The binder, a nanobody, covered a mostly helical face of a Streptomyces phosphopantetheine-binding protein, where nonpolar side chains lay among polar and charged ones. All structures and effects on binding described here were computational estimates, and none was tested experimentally.

Target sequence, possibly a single domain: MSPEAQQDAEHPGGADRPPYVAPRTPAEQQVADVWSALLNVERVGAHDDFFGLSGTSLLLLRLSARLEAASGSPVDLAKLFEATTVEAQALLIGRQQPEPDGPKLVRRSRPGAESQ

Starting binder: QVQLVESGGGLVQAGASLRLSCAASGSVSNSNIFLMGWYRQAPGKQRELVAAIFNRDGETNYADSVKGRFTISRDRAKNMVYLQMNSLKPEDTAVYYCNFLLRYGSSFTESWGQGTQVTVSS

The two are predicted to dock like this:
């Protein structure tokens, strides 16, 4: 059993994996750490693709909760499902305003979190 | 576009059950519904994902605090999602929000309901 039998994230996507670039910002490091824990992959680079590291839509949903806990801000789930690299997710997290003063419908994301 | 309406909230005693419903209306095709879920927010706390179900294959995800007590399900013909809440505890007191994640090609959009209050007295 090739990929499933290995289950070990040390063989993630093989030849399709981009050259390693270490996380370059605190946001990229934060995202990379969450991916590493969630996917059981030791070295997560800024250009790695979540699905290229054997991520799934279910795991990406679980990732959203961990990113919110780590960043302290709600994550736009629609944008997260479009942002498949560490770099893209770091940009998404970095663009979120501390305490955006909008009603929950402004972003169509999380009710209540934005109303505090 | 898509409007979501929750129902089924209320005041109950600990140990009781409630069933939340969420109906989608407007111009929405079932094939565009990617993920449906329930979130909750208690006073003074951040909101949390409670349960979610992927529309196509029915795969589910639950918060640890509700596993074994809550069950999410959907009716694809009616574009509805449900949350069966059993063995309710005072800690489950919150406003519960329905969320649909819609997919159009490579793009996604979210829709949220207005929320329904669930209060569990000890």

Residues were numbered sequentially along each chain, without an antibody numbering scheme. At the outset, the binder's CDR2 lay against target Ser57, Leu58, Leu61 and Arg62, its CDR3 against target Leu77, Ala78, Phe81 and Glu82, and its CDR1 reached both patches. Each trial modified the best binder so far, the incumbent, and was compared with it.

Trial 1 introduced S107T in CDR3, where the serine had only grazed target Glu82. According to the prediction, the substitution made the binder better at holding the target, and it was carried forward. Threonine made equally marginal contact, so the contacts did not explain the gain.

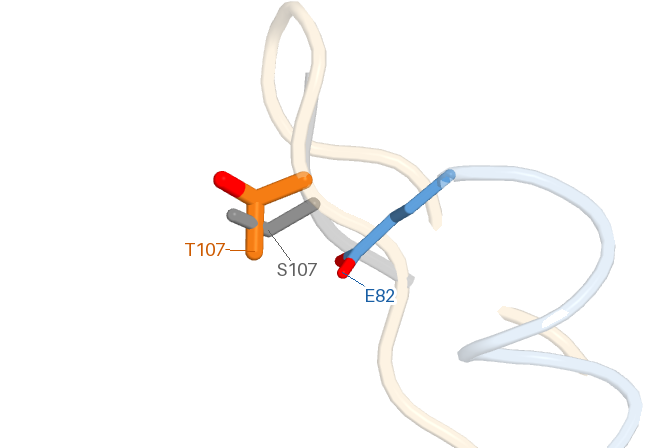
S107T beside target Glu82, with the old side chain gray, the new one orange and target residues blue, as in all close-ups. Here and below, any dashes link polar atoms that lie close in one sampled model; the text counts only contacts that most of the models share.

Trial 2 tested F108L. This CDR3 phenylalanine had packed against target Ala78, Phe81 and Glu82, and its backbone had hydrogen-bonded to Glu82. The variant was a far weaker predicted binder than the incumbent. It could not be placed reliably on the target, suggesting that leucine was a poor replacement for the broad aromatic ring.

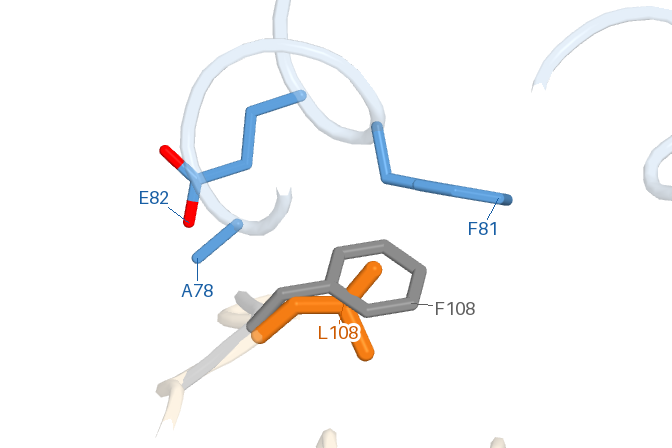
F108L with target Ala78, Phe81 and Glu82.

Trial 3 made F34S in CDR1, replacing a ring that had rested on target Phe81. By the model's reckoning, the variant bound more weakly than the incumbent. Serine kept no consistent contact and the binder adopted a different pose, probably because a small polar group could not cover the target's aromatic ring.

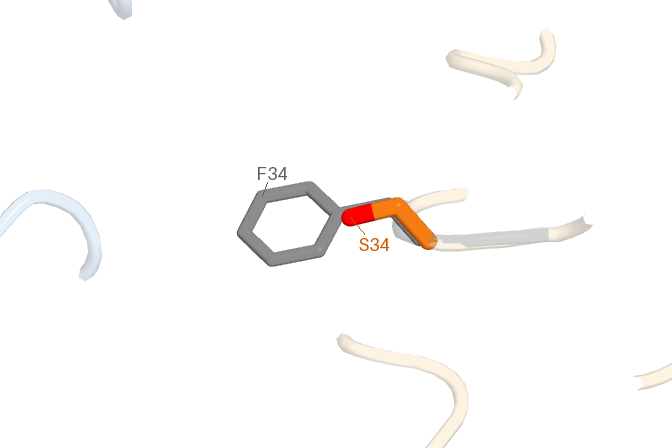
Close-up of the binder substitution F34S.

Trial 4 introduced E110D in CDR3. The glutamate had packed against target Leu77, close to the like charge of target Asp76. The substitution was predicted to make the binder much worse at holding the target. No dependable pose emerged, possibly because aspartate kept the repulsive charge while offering less chain for packing.

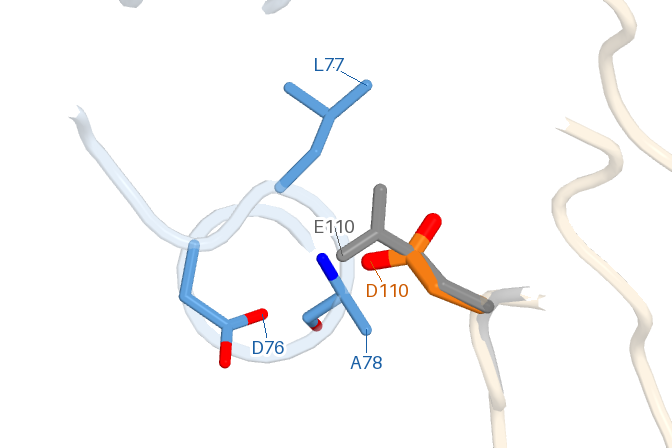
E110D with target Asp76, Leu77 and Ala78.

Trial 5 combined F54Y/S106N. Phe54, in CDR2, had packed against target Ser57, Leu58 and Leu61, while Ser106, in CDR3, had brushed target Glu82. The pair gave a far weaker predicted binder, with no well-defined placement. A hydroxyl may have been hard to accommodate beside the leucines, but neither substitution was isolated.

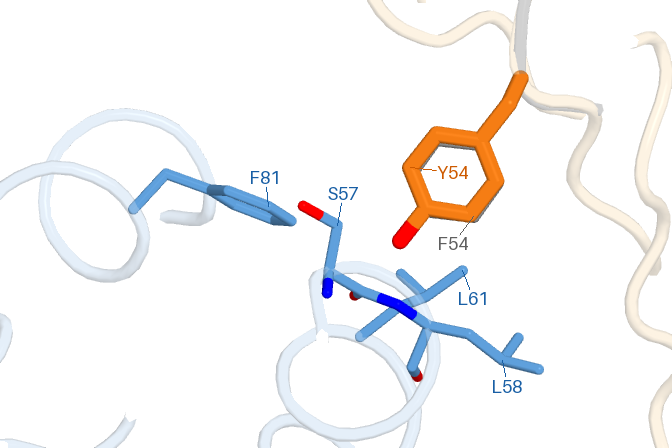
F54Y with target Ser57, Leu58, Leu61 and Phe81.

Trial 6 tested F108W, enlarging the ring that lay on target Ala78, Phe81 and Glu82. The model rated the variant about as good a binder as the incumbent, which was retained. Tryptophan packed against the same residues but lost the backbone hydrogen bond, and in the shifted pose binder Phe34 also reached target Ser57. A second aromatic side chain thus appeared to suit this patch, with no net benefit from its size.

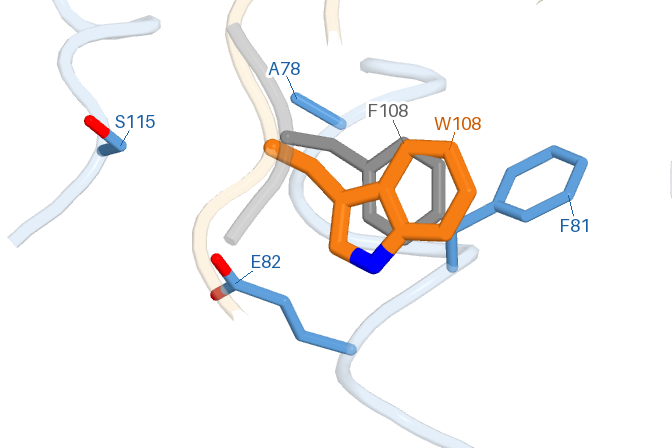
F108W with target Ala78, Phe81 and Glu82.

Trial 7 applied F54R to the ring covering target Ser57, Leu58 and Leu61. According to the prediction, it left the binder far less able to hold the target. The variant had no reliable pose, plausibly because a flexible, charged side chain was ill suited to the leucine surface.

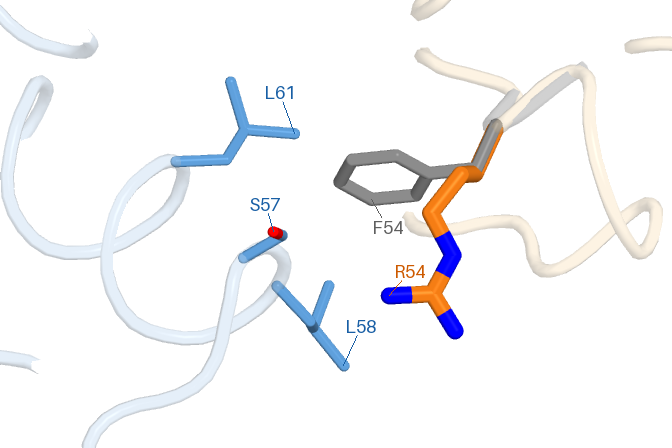
F54R with target Ser57, Leu58 and Leu61.

Trial 8 introduced E110R, reversing the charge of the residue that lay on target Leu77 near Asp76. The variant was a much weaker predicted binder, and its position on the target was uncertain. Although arginine could in principle pair with aspartate, its long, charged side chain may not have fitted this partly nonpolar site.

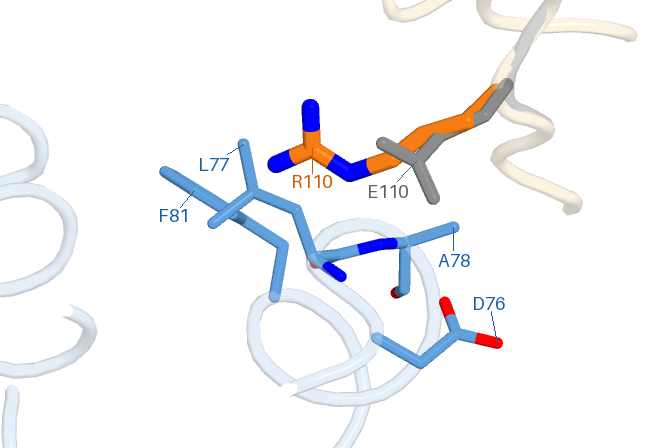
E110R with target Asp76, Leu77, Ala78 and Phe81.

Trial 9 tested F108K, replacing the ring against target Ala78, Phe81 and Glu82. By the model's reckoning, binding fell far below that of the incumbent. No convincing complex formed, suggesting that any attraction to Glu82 could not compensate for the lost aromatic packing.

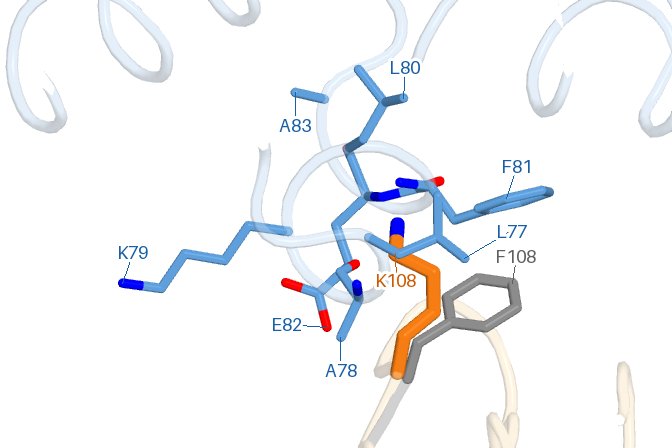
F108K with target residues including Ala78, Phe81 and Glu82.

Trial 10 made L35R in CDR1, where the leucine had packed against target Leu61. The substitution was predicted to weaken the binder's hold greatly. The variant could not be positioned with confidence, probably because it put a charge into a contact between two hydrophobic side chains.

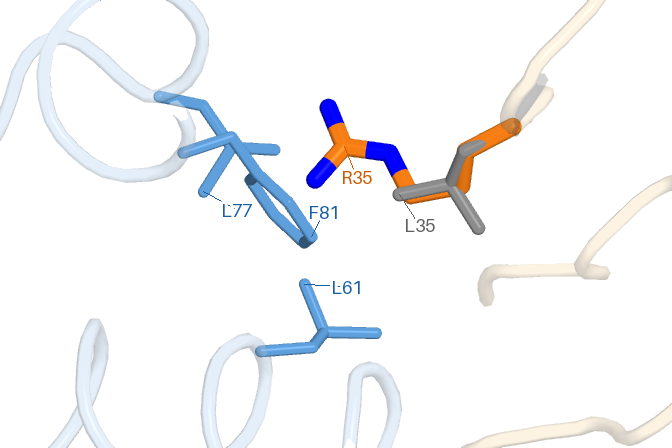
L35R with target Leu61, Leu77 and Phe81.

Trial 11 introduced E110Y, again replacing the glutamate beside target Asp76 and Leu77. The variant was a stronger predicted binder and became the incumbent, carrying S107T/E110Y. Tyrosine packed against target Asp76 and Ala78 and hydrogen-bonded to Asp76 and to the backbone of Leu77 and Ala78. Exchanging a repulsive charge for a neutral hydrogen-bonding group probably helped.

The pose also shifted. Binder Gln46 gained contact with target Pro74, and binder Phe54 with target Phe81, while binder Leu49 and Asn61 lost contact with target Leu61 and Leu58, respectively.

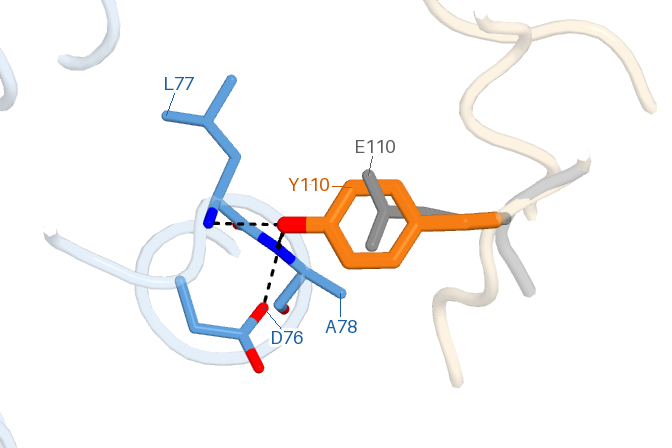
E110Y with target Asp76, Leu77 and Ala78.

Trial 12 tested R103Y in CDR3. The arginine had made only fleeting contact with Pro3, Glu4 and Gln7 near the target's N-terminus. The model judged the variant a weaker binder than the incumbent. Tyrosine had no persistent contact and the pose shifted. A loose attraction to target Glu4 may have been lost, but such slight contacts left the cause unclear.

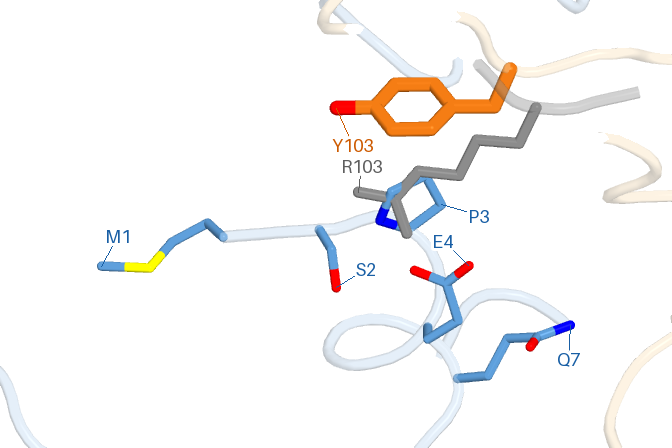
R103Y with target residues including Pro3, Glu4 and Gln7.

Trial 13 repeated F54Y/S106N on the new incumbent, in which Phe54 touched target Phe81 as well as Ser57, Leu58 and Leu61, and Ser106 still grazed Glu82. According to the prediction, the pair again made the binder far worse at holding the target. No reliable pose was found. The more extensive packing at position 54 made F54Y the likelier cause, although this remained an inference.

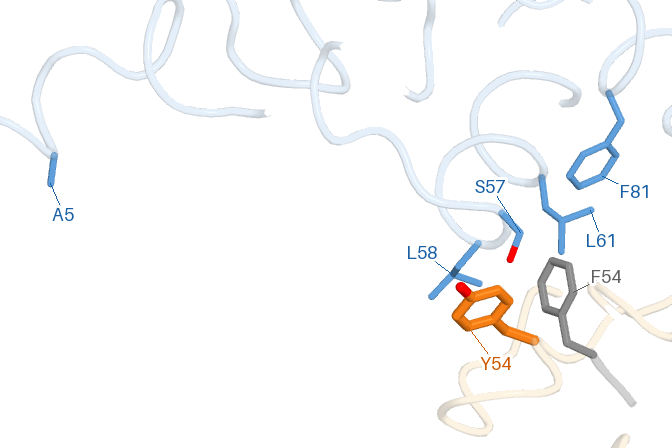
F54Y with target residues including Ser57, Leu58, Leu61 and Phe81.

Trial 14 introduced R56K at a CDR2 position with no stable target contact. The variant was a comparable predicted binder, and the incumbent was kept. The pose shifted, but lysine likewise stayed unengaged, consistent with a conservative exchange outside the main interface.

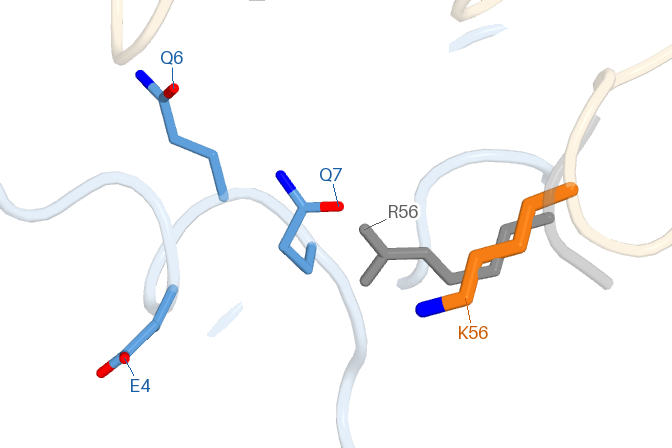
R56K with target Glu4, Gln6 and Gln7.

Trial 15 combined L35Q/F108N. Leu35 had rested on target Leu61, and Phe108 on target Ala78 and Phe81, with its backbone bonded to Glu82. By the model's reckoning, the variant was a far weaker binder. It had no dependable placement, presumably because polar amides replaced hydrophobic packing in both patches, though their separate effects were unknown.

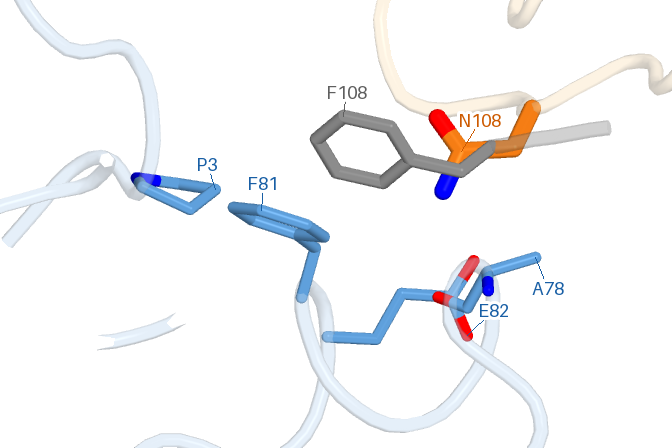
F108N with target Pro3, Ala78, Phe81 and Glu82.

Trial 16 retested F108L, with the phenylalanine now packed against target Ala78 and Phe81 and bonded through its backbone to Glu82. The substitution was predicted to weaken the binder's hold, though less severely than in trial 2. Leucine preserved all these contacts in a shifted pose. Binder Tyr110 may have helped keep the complex together, while the smaller side chain probably still packed less fully than the ring.

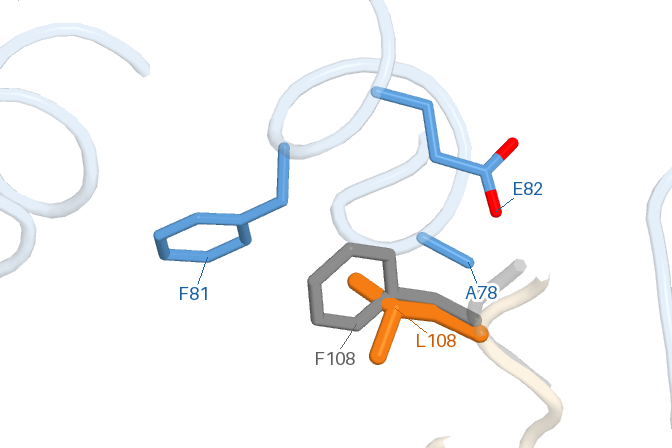
F108L with target Ala78, Phe81 and Glu82.

Trial 17 combined S106Y/Y110H. Ser106 had skimmed target Glu82, while Tyr110 had packed against Asp76 and Ala78 and hydrogen-bonded to Asp76 and the adjoining target backbone. The variant was a much weaker predicted binder, without a reliable pose. Histidine may have failed to reproduce those bonds, or the added bulk at position 106 may have interfered.

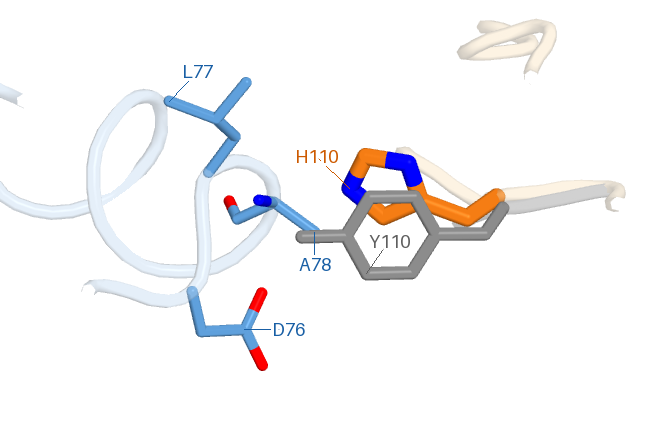
Y110H with target Asp76, Leu77 and Ala78.

Trial 18 combined S106R/Y110Q, replacing the same serine near target Glu82 and the tyrosine bonded around target Asp76. The model rated the variant a stronger binder than the incumbent, and both substitutions were kept. Glutamine retained the hydrogen bond to Asp76 and the packing on Ala78, but not the backbone bonds, while arginine only grazed Glu82.

As the pose shifted, binder Leu49 and Asn61 regained target Leu61 and Leu58, respectively, and binder Phe54 left target Phe81. The restored packing, the neutral amide beside Asp76 or a positive charge near Glu82 could each have contributed, and neither substitution was tested alone.

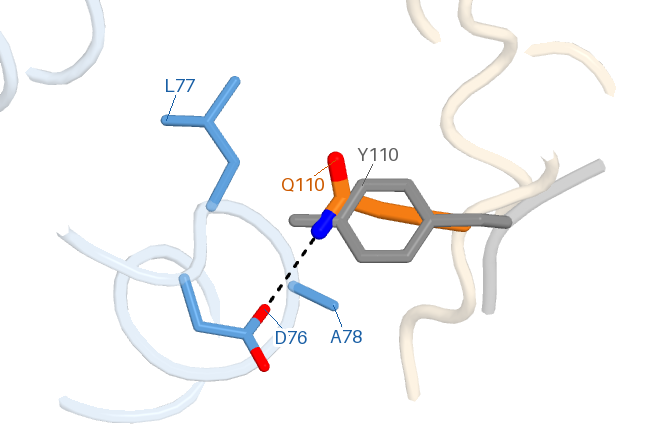
Y110Q with target Asp76, Leu77 and Ala78.

The best design overall carried S106R/S107T/E110Q. It was predicted to bind far better than the starting nanobody, and its interface was modeled with confidence.

Final binder: QVQLVESGGGLVQAGASLRLSCAASGSVSNSNIFLMGWYRQAPGKQRELVAAIFNRDGETNYADSVKGRFTISRDRAKNMVYLQMNSLKPEDTAVYYCNFLLRYGRTFTQSWGQGTQVTVSS

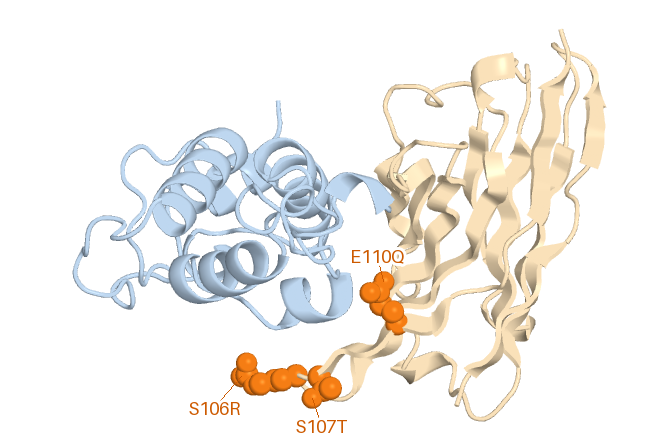
The whole final complex, with the target pale blue, the binder pale orange and the side chains that differ from the start as orange spheres.

The predictions favored hydrophobic coverage of both target patches. Around target Leu58 and Leu61, this came from binder Phe54 and Leu35, accompanied by framework Leu49 and by Glu59 and Asn61, the latter hydrogen-bonded to target Arg62. Around target Ala78 and Phe81, it came from binder Phe34, Leu101 and an aromatic residue at position 108, either phenylalanine or tryptophan. Leu49, Glu59, Asn61 and Leu101 were never varied, so their importance was inferred from contacts alone.

Beside target Asp76, the predictions favored a neutral side chain at binder position 110 that could both hydrogen-bond and pack, as tyrosine and glutamine did. Neutrality was no guarantee, since the histidine-containing pair fared poorly. At the margin, they favored Thr107, Arg106 in combination with Gln110, and keeping Arg103 rather than tyrosine. They disfavored aspartate or arginine at position 110, positive charges at positions 35, 54 and 108, the F54Y/S106N pair, and smaller side chains in place of the rings at positions 34 and 108.